# A helical minibinder against a Donghicola sigma factor

A phenylalanine near the end of a helix marks this site on a Sigma-70 family RNA polymerase sigma factor from Donghicola. Sigma factors guide bacterial RNA polymerase to promoters. Every structure and binding change here is a prediction, not a measurement.

Target sequence: MTTEFLEHDIAALLRRICGRDRSALKQLHKARGDRLYSILLHMLEDKDCAELAYLELMPRIWREAKSFDPTVCSSEHWLQTRARLLAIEILREECGDQPFYGKNIGWDADPHLNAKEQQLRHYQVGRLNLALRGLPVRAAEMIVARFVYGISLEDLASLYNSTVSAVRKDIATAGSNLRDTLMEAQAA

Starting binder, 65 residues in two helices: MKEELIKELEEEIKEVDENFEEFARFLSEYFPPELRKELLKIFRPIFENQRKILKKEIEKIKKKK

A model of the two together, with the target as the first chain:
């Protein structure tokens, strides 16, 4: 090992936080606060809400740093996941019976498509969103959180006050239901 | 300092790509090939937009000198 690493290593900061070093949390804020706030702001779309969420995020990192395992994911992934999970929690409380990701998914235009291809895409997106609305909101949310935001099954279980086994089953059932719904509509 | 932030954003781009591949594996498990292709076409722009946002942040950092 010939490499020197005397810098603000986020993994090292998280280990110091586990050891109850309050200056490490302050250093983490200085090193990554703007990025973590940006994640919250993008998801919450409200400056006051994002500011309050950021204030909640730091104590959450303090309490949860012991869960960081560098053999499982990078320290950056772990941090960003903490911010995304907090934003999802807030959105779920605010959105009522709507999914946290909004009413529709996949709506963005694809600039690589010609007009005919774009019309087909619009139809297919409509079919998908109709099928997603047929699922329990929680199951549709789990698919998006799991695959679009990279949230682990373990974190999903915590987020939904459930178990890894139940989350895995809910995602599998949702996948089968989407397949069946989309195949049925296609045949009609 | 700027180089560290750029490196982190590049790592986040890798994670977006990994998430897309995880989604593709999920679709292979539950969906026949034609429907899987349709769903990947729907979702690819979502993942590409995530990548695009991160690349724009990197370019902003580089242009600030």
């Amino acid at each position: 090992m010939t490499t020197e690493f005397l810098e603000h290593d986020i993994a090292a900061l998280l280990r110091r936080i586990c050891g109850r070093d309050r200056s490490a949390l302050k250093q983490l804020h200085k090193a990554r606060g703007d990025r973590l706030y940006s994640i919250l702001l993008h998801m919450l779309e409200d400056k006051d809400c994002a500011e309050l969420a950021y204030l909640e995020l730091m104590p959450r990192i303090w309490r949860e740093a012991k869960s960081f395992d560098p053999t499982v994911c990078s320290s950056e992934h772990w941090l960003q996941t903490r911010a995304r999970l907090l934003a999802i929690e807030i959105l779920r409380e605010e959105c009522g019976d709507q999914p946290f990701y909004g009413k529709n998914i996949g709506w963005d235009a694809d600039p690589h498509l010609n007009a005919k291809e774009q019309q087909l895409r619009h139809y297919q997106v409509g079919r998908l969103n109709l099928a997603l609305r047929g699922l329990p909101v929680r199951a549709a949310e789990m698919i998006v959180a799991r695959f679009v935001y990279g949230i682990s099954l373990e974190d999903l279980a915590s987020l939904y006050n459930s178990t890894v086994s139940a989350v895995r089953k809910d995602i599998a059932t949702a996948g089968s239901n989407l397949r069946d719904t989309l195949m049925e509509a296609q045949a009609a | 300092m700027k180089e560290e932030l750029i490196k982190e954003l590049e790592e986040e781009i890798k994670e977006v790509d990994e998430n897309f591949e995880e989604f593709a594996r999920f679709l292979s498990e539950y969906f026949p090939p034609e429907l899987r292709k349709e769903l990947l076409k729907i979702f690819r722009p979502i993942f590409e937009n995530q990548r695009k946002i991160l690349k724009k942040e990197i370019e902003k950092i580089k242009k600030k000198k």

Each variant edits the running best, initially this starting binder.

## Phe147 and its surroundings on the target

Problem: In what direction, if any, would F23Y move predicted binding?

Solution: Sharply downward. The binder's Phe23, on helix 1, rests against the target's Phe147, but with tyrosine there is no reliable bound model. The added hydroxyl may be too bulky or polar for this spot.

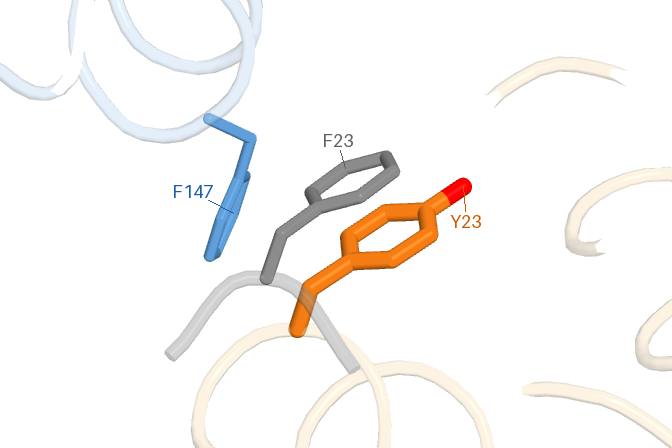
F23Y beside the target's Phe147, with the old side chain gray, the new one orange and target residues blue. Throughout, dashed lines are the polar contacts of just the one model drawn; the text counts only contacts that most of the models share.

Problem: Is E8D+E22P+E38D predicted to bind worse than the running best?

Solution: Yes, far worse. The original glutamates form salt bridges with the target's Arg32, Arg146 and Arg127, respectively, and the variant finds no dependable placement. Aspartate has less reach and proline can disrupt helix 1, but the causes cannot be separated.

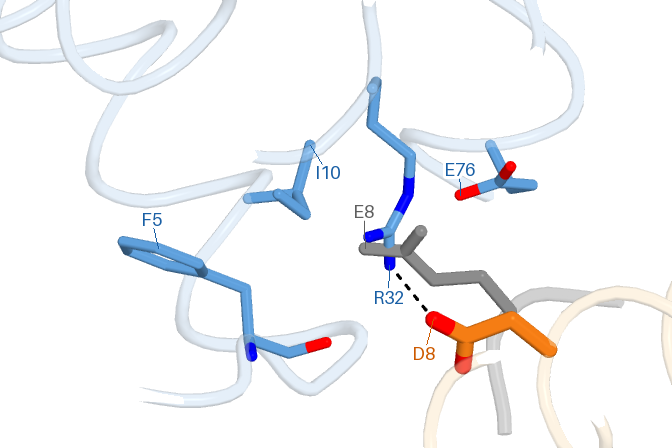
E8D with the target's Phe5, Ile10, Arg32 and Glu76.

Problem: Is modelled binding enhanced by L9E+L39W+I42M?

Solution: No, it is essentially unaltered, though the binder shifts. Position 9 leaves the target's Arg35 and brings a negative charge near its Glu76. On helix 2, Trp39 trades the target's Leu128 and Leu182 for Ala131, Leu132 and Leu178, while Met42 keeps touching Leu128. This greasy patch seems to accept other hydrophobic shapes.

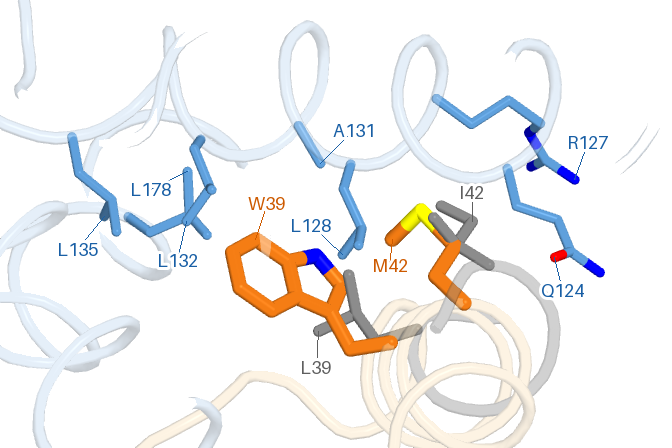
I42M and L39W near the target's Leu128, Ala131, Leu132 and Leu178.

Problem: Does E4K+F23Y+F31L strengthen predicted binding?

Solution: No, it gets far weaker, with no credible complex. The binder's Glu4 only grazes the target's His8, while its loop residue Phe31 covers the target's Gly175, Leu178 and Arg179. Since F23Y causes a large drop alone, we learn little about the other edits.

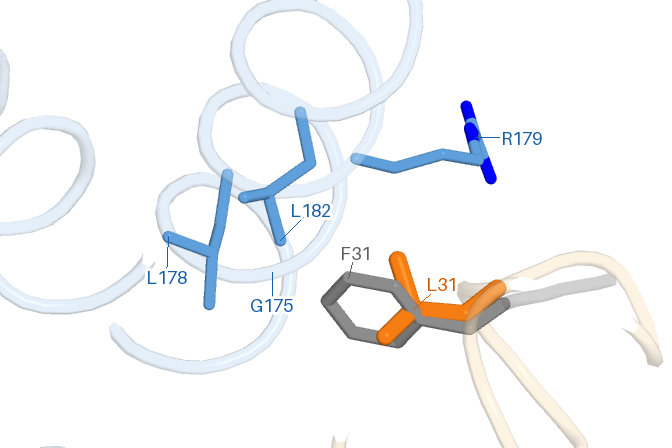
F31L with the target's Gly175, Leu178, Arg179 and Leu182.

## The target helix around Gly175

Problem: Does N19Q+Y30H+Q50R show enhanced predicted affinity over the running best?

Solution: Yes, enhanced, and it becomes the running best. The binder's His30 keeps tyrosine's contacts with the target's Ala172 and Gly175 and adds a backbone-mediated hydrogen bond with Arg179. Gln19 stays peripheral, and Arg50 gives up glutamine's hydrogen bond to the target's Val148 backbone. His30 may be responsible, but no variant isolates it.

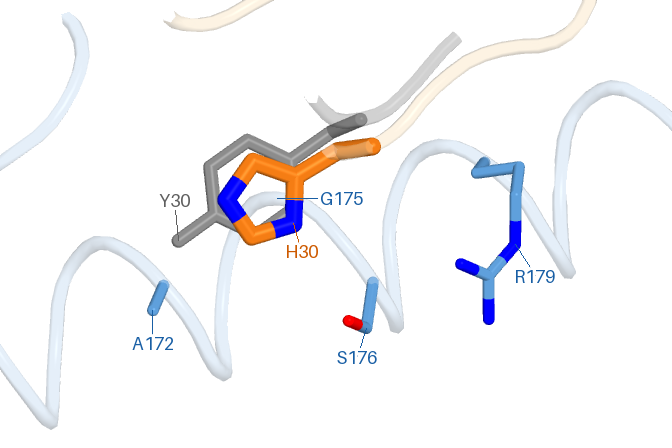
Y30H with the target's Ala172, Gly175, Ser176 and Arg179.

Problem: Which direction does computed binding move with F26W?

Solution: Upward, so Trp26 is carried forward. It preserves phenylalanine's contacts with the target's Phe147, Ile171 and Gly175, reaches Ile143, and hydrogen-bonds to the Ile171 backbone. Glycine leaves room for a broad ring, and tryptophan's ring NH offers a donor that phenylalanine lacks, which plausibly explains the gain.

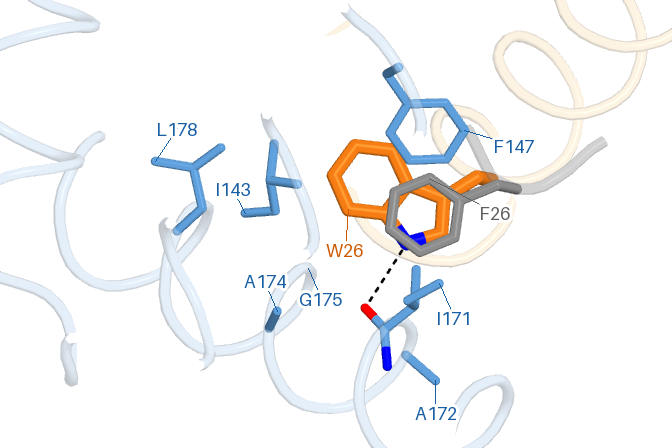
F26W among the target's Ile143, Phe147, Ile171 and Gly175.

## The charged patch and the central face

Problem: In what direction, if any, would E8I move modelled binding?

Solution: Downward. The binder's Glu8 lies against the target's Glu76, whereas isoleucine only brushes Glu76 and Arg32. Farther off, the binder's Trp26 loses its hydrogen bond. A hydrophobic side chain probably suits this charged patch poorly.

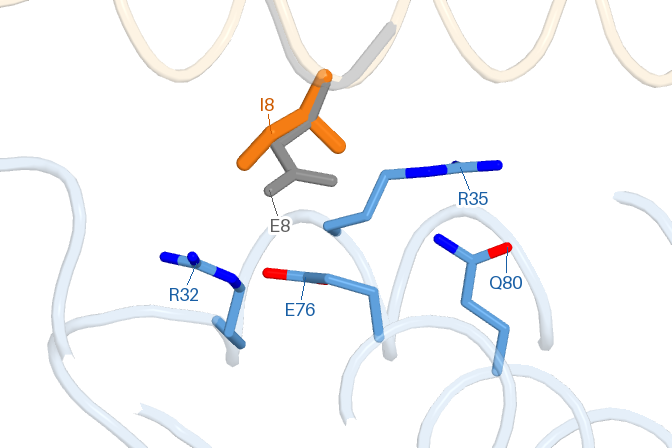
E8I near the target's Arg32 and Glu76, with the old binder laid onto the new pose.

Problem: Is E34R+L35K+P45F+E57R predicted to bind worse than the running best?

Solution: Yes, much worse, with no trustworthy pose. On helix 2, Glu34 and Pro45 have little target contact, but Leu35 touches the target's Leu182, and Glu57 pairs with its Arg35 and hydrogen-bonds to its Ser38. Lysine against leucine and arginine against arginine are both plausible culprits.

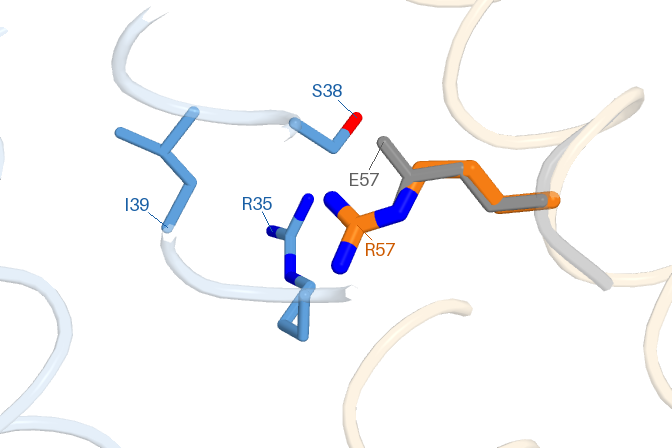
E57R near the target's Arg35, Ser38 and Ile39, with the variant laid onto the earlier design's pose.

Problem: Is computed binding enhanced by L9I+E21V+W26M+E34D?

Solution: No, it is essentially unaltered, so the running best stands. Met26 keeps the target's Phe147 and Gly175 but loses Ile143 and Ile171. Ile9 lets go of the target's Arg35, and Val21 and Asp34 contribute little contact. The binder's Gln19 gains the target's Arg146, but the contacts do not clearly explain why losing tryptophan is tolerated.

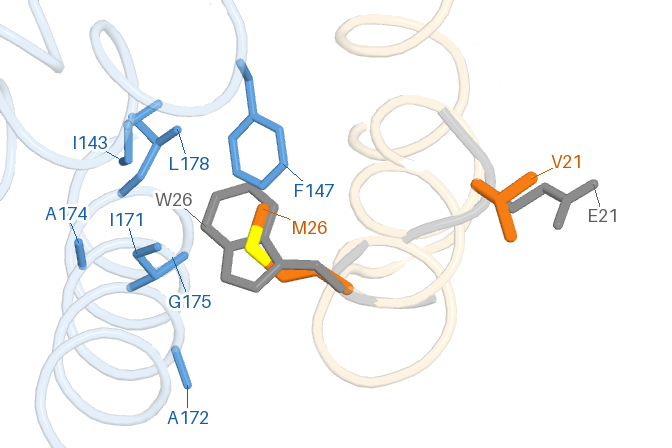
W26M and E21V, shown with the target's Ile143, Phe147, Ile171 and Gly175.

Problem: Does I42E strengthen predicted binding?

Solution: No, it gets much weaker. The binder's Ile42 nestles against the target's Gln124, Val125 and Leu128, with a backbone-mediated hydrogen bond to Arg121. Glutamate loses that bond and merely skims the surface. Methionine was tolerated here alongside other edits, so the likely problem is charge on a hydrophobic patch.

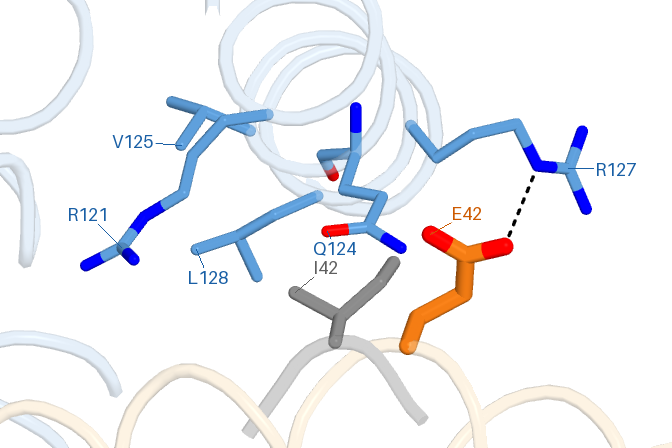
I42E with the target's Arg121, Gln124, Val125, Arg127 and Leu128.

Problem: Does E22Q+H30W+L35T show enhanced modelled affinity over the running best?

Solution: No, it is greatly diminished, and no convincing complex emerges. Gln22 lacks the charge that pairs with the target's Arg146, Trp30 may crowd its Ala172 and Gly175, and Thr35 offers its Leu182 less hydrophobic surface. Any of these could contribute.

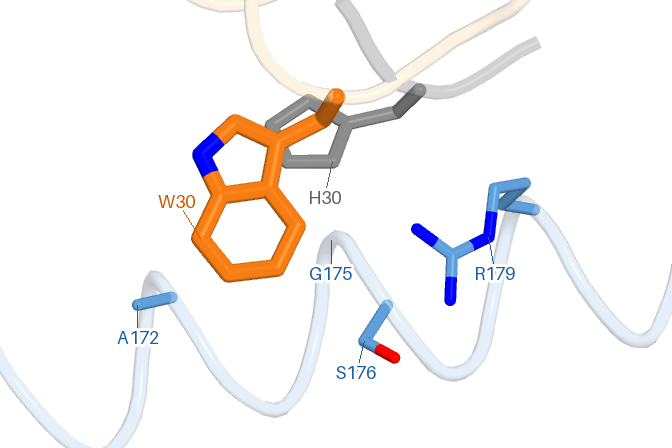
H30W with the target's Ala172, Gly175, Ser176 and Arg179.

## The rim and the Arg146–Phe147 surface

Problem: Which direction does predicted binding move with E34D?

Solution: Nowhere; it stays about flat, and the edit is not kept. Neither acid at the binder's position 34 holds a lasting target contact, so shortening it probably matters little.

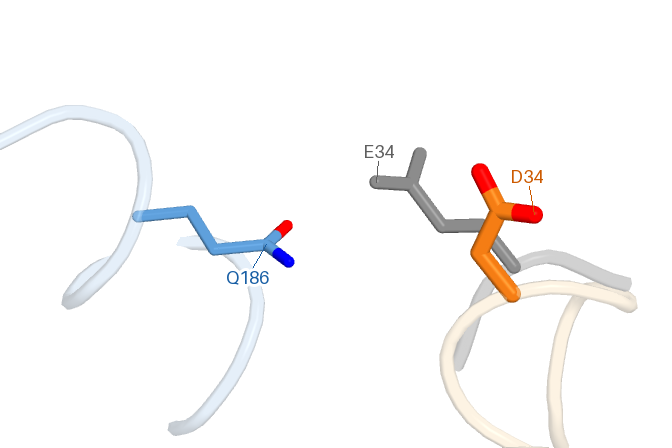
E34D with the target's Gln186.

Problem: In what direction, if any, would F23L move computed binding?

Solution: Downward. Leucine still touches the target's Phe147, so the contacts alone do not explain the drop. Together with the tyrosine result, it suggests a preference for a flat, wholly nonpolar ring.

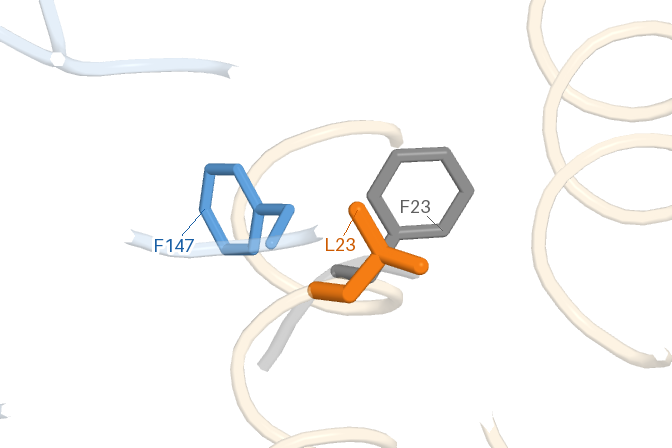
F23L beside the target's Phe147.

Problem: Is E22V+E38D+R50N predicted to bind worse than the running best?

Solution: Yes, far worse. Val22 and Asp38 lose the salt bridges to the target's Arg146 and Arg127, and Asn50 loses arginine's light contacts around the target's Val148. The broken charge pairs are likely contributors, though neither is tested alone.

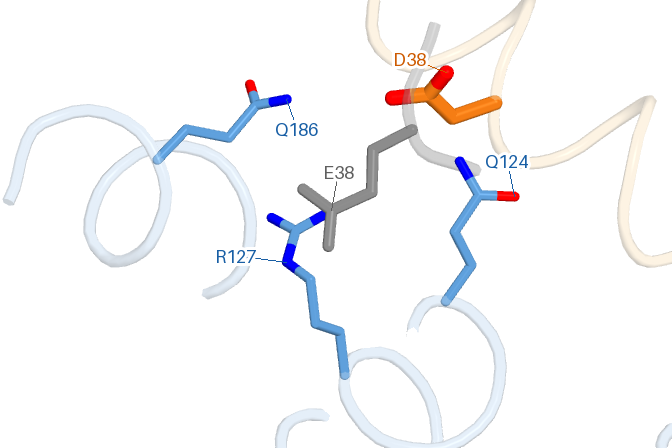
E38D with the target's Gln124, Arg127 and Gln186.

Problem: Is modelled binding enhanced by L9I+A24L+K41N+N49K?

Solution: Yes, enhanced, and these edits are kept. Asn41 retains the backbone-mediated bond with the target's Arg121 and adds a hydrogen bond to Gln124. Lys49 forms a salt bridge with the target's Asp108, where asparagine had no steady partner. Ile9 touches the target's Arg35 as leucine did, and position 24 stays off the interface. The new polar contacts may explain the gain, but credit belongs to the group.

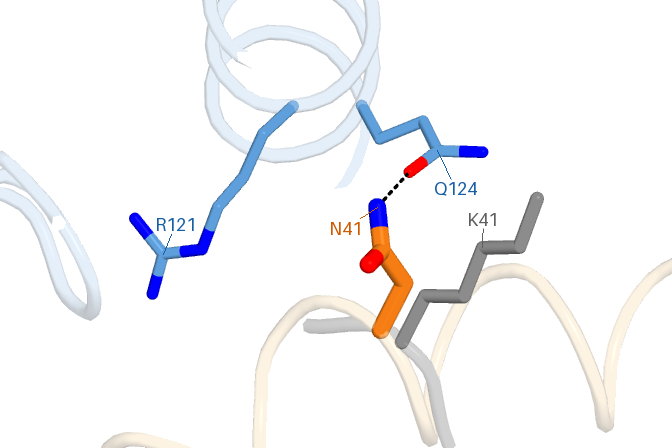
K41N with the target's Arg121 and Gln124.

## The whole interface

The best design overall carries L9I+N19Q+A24L+F26W+Y30H+K41N+N49K+Q50R and is predicted to bind far better than the start.

Final sequence: MKEELIKEIEEEIKEVDEQFEEFLRWLSEHFPPELRKELLNIFRPIFEKRRKILKKEIEKIKKKK

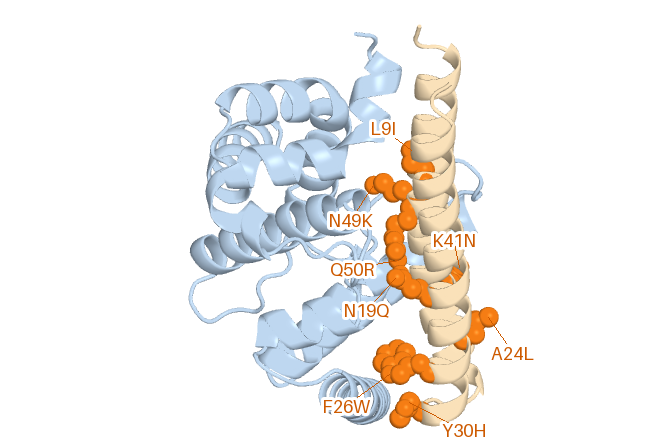
The final complex, with the target pale blue, the binder pale orange and side chains that differ from the start as orange spheres.

The predictions favor a hydrophobic center. Against the target's Phe147, that means phenylalanine at binder position 23 and tryptophan at 26, although methionine at 26 is tolerated in one combination. The binder's His30 and Phe31 cover the helix around the target's Gly175, while nonpolar residues at 35, 39, 42 and 43 meet the target's Leu128 and Leu182.

Around that center, the best model places binder glutamates at 12 and 57 against the target's Arg35, at 22 against Arg146 and at 38 against Arg127. The binder's Asn41 and Lys49 add partners for the target's Gln124 and Asp108.

Single edits argue against tyrosine or leucine at binder position 23, isoleucine in place of Glu8, and glutamate at 42. Combined edits suggest, less firmly, that the predictions also disfavor polar residues at 35 and any shortening, neutralizing or reversing of the glutamates that pair with the target's arginines.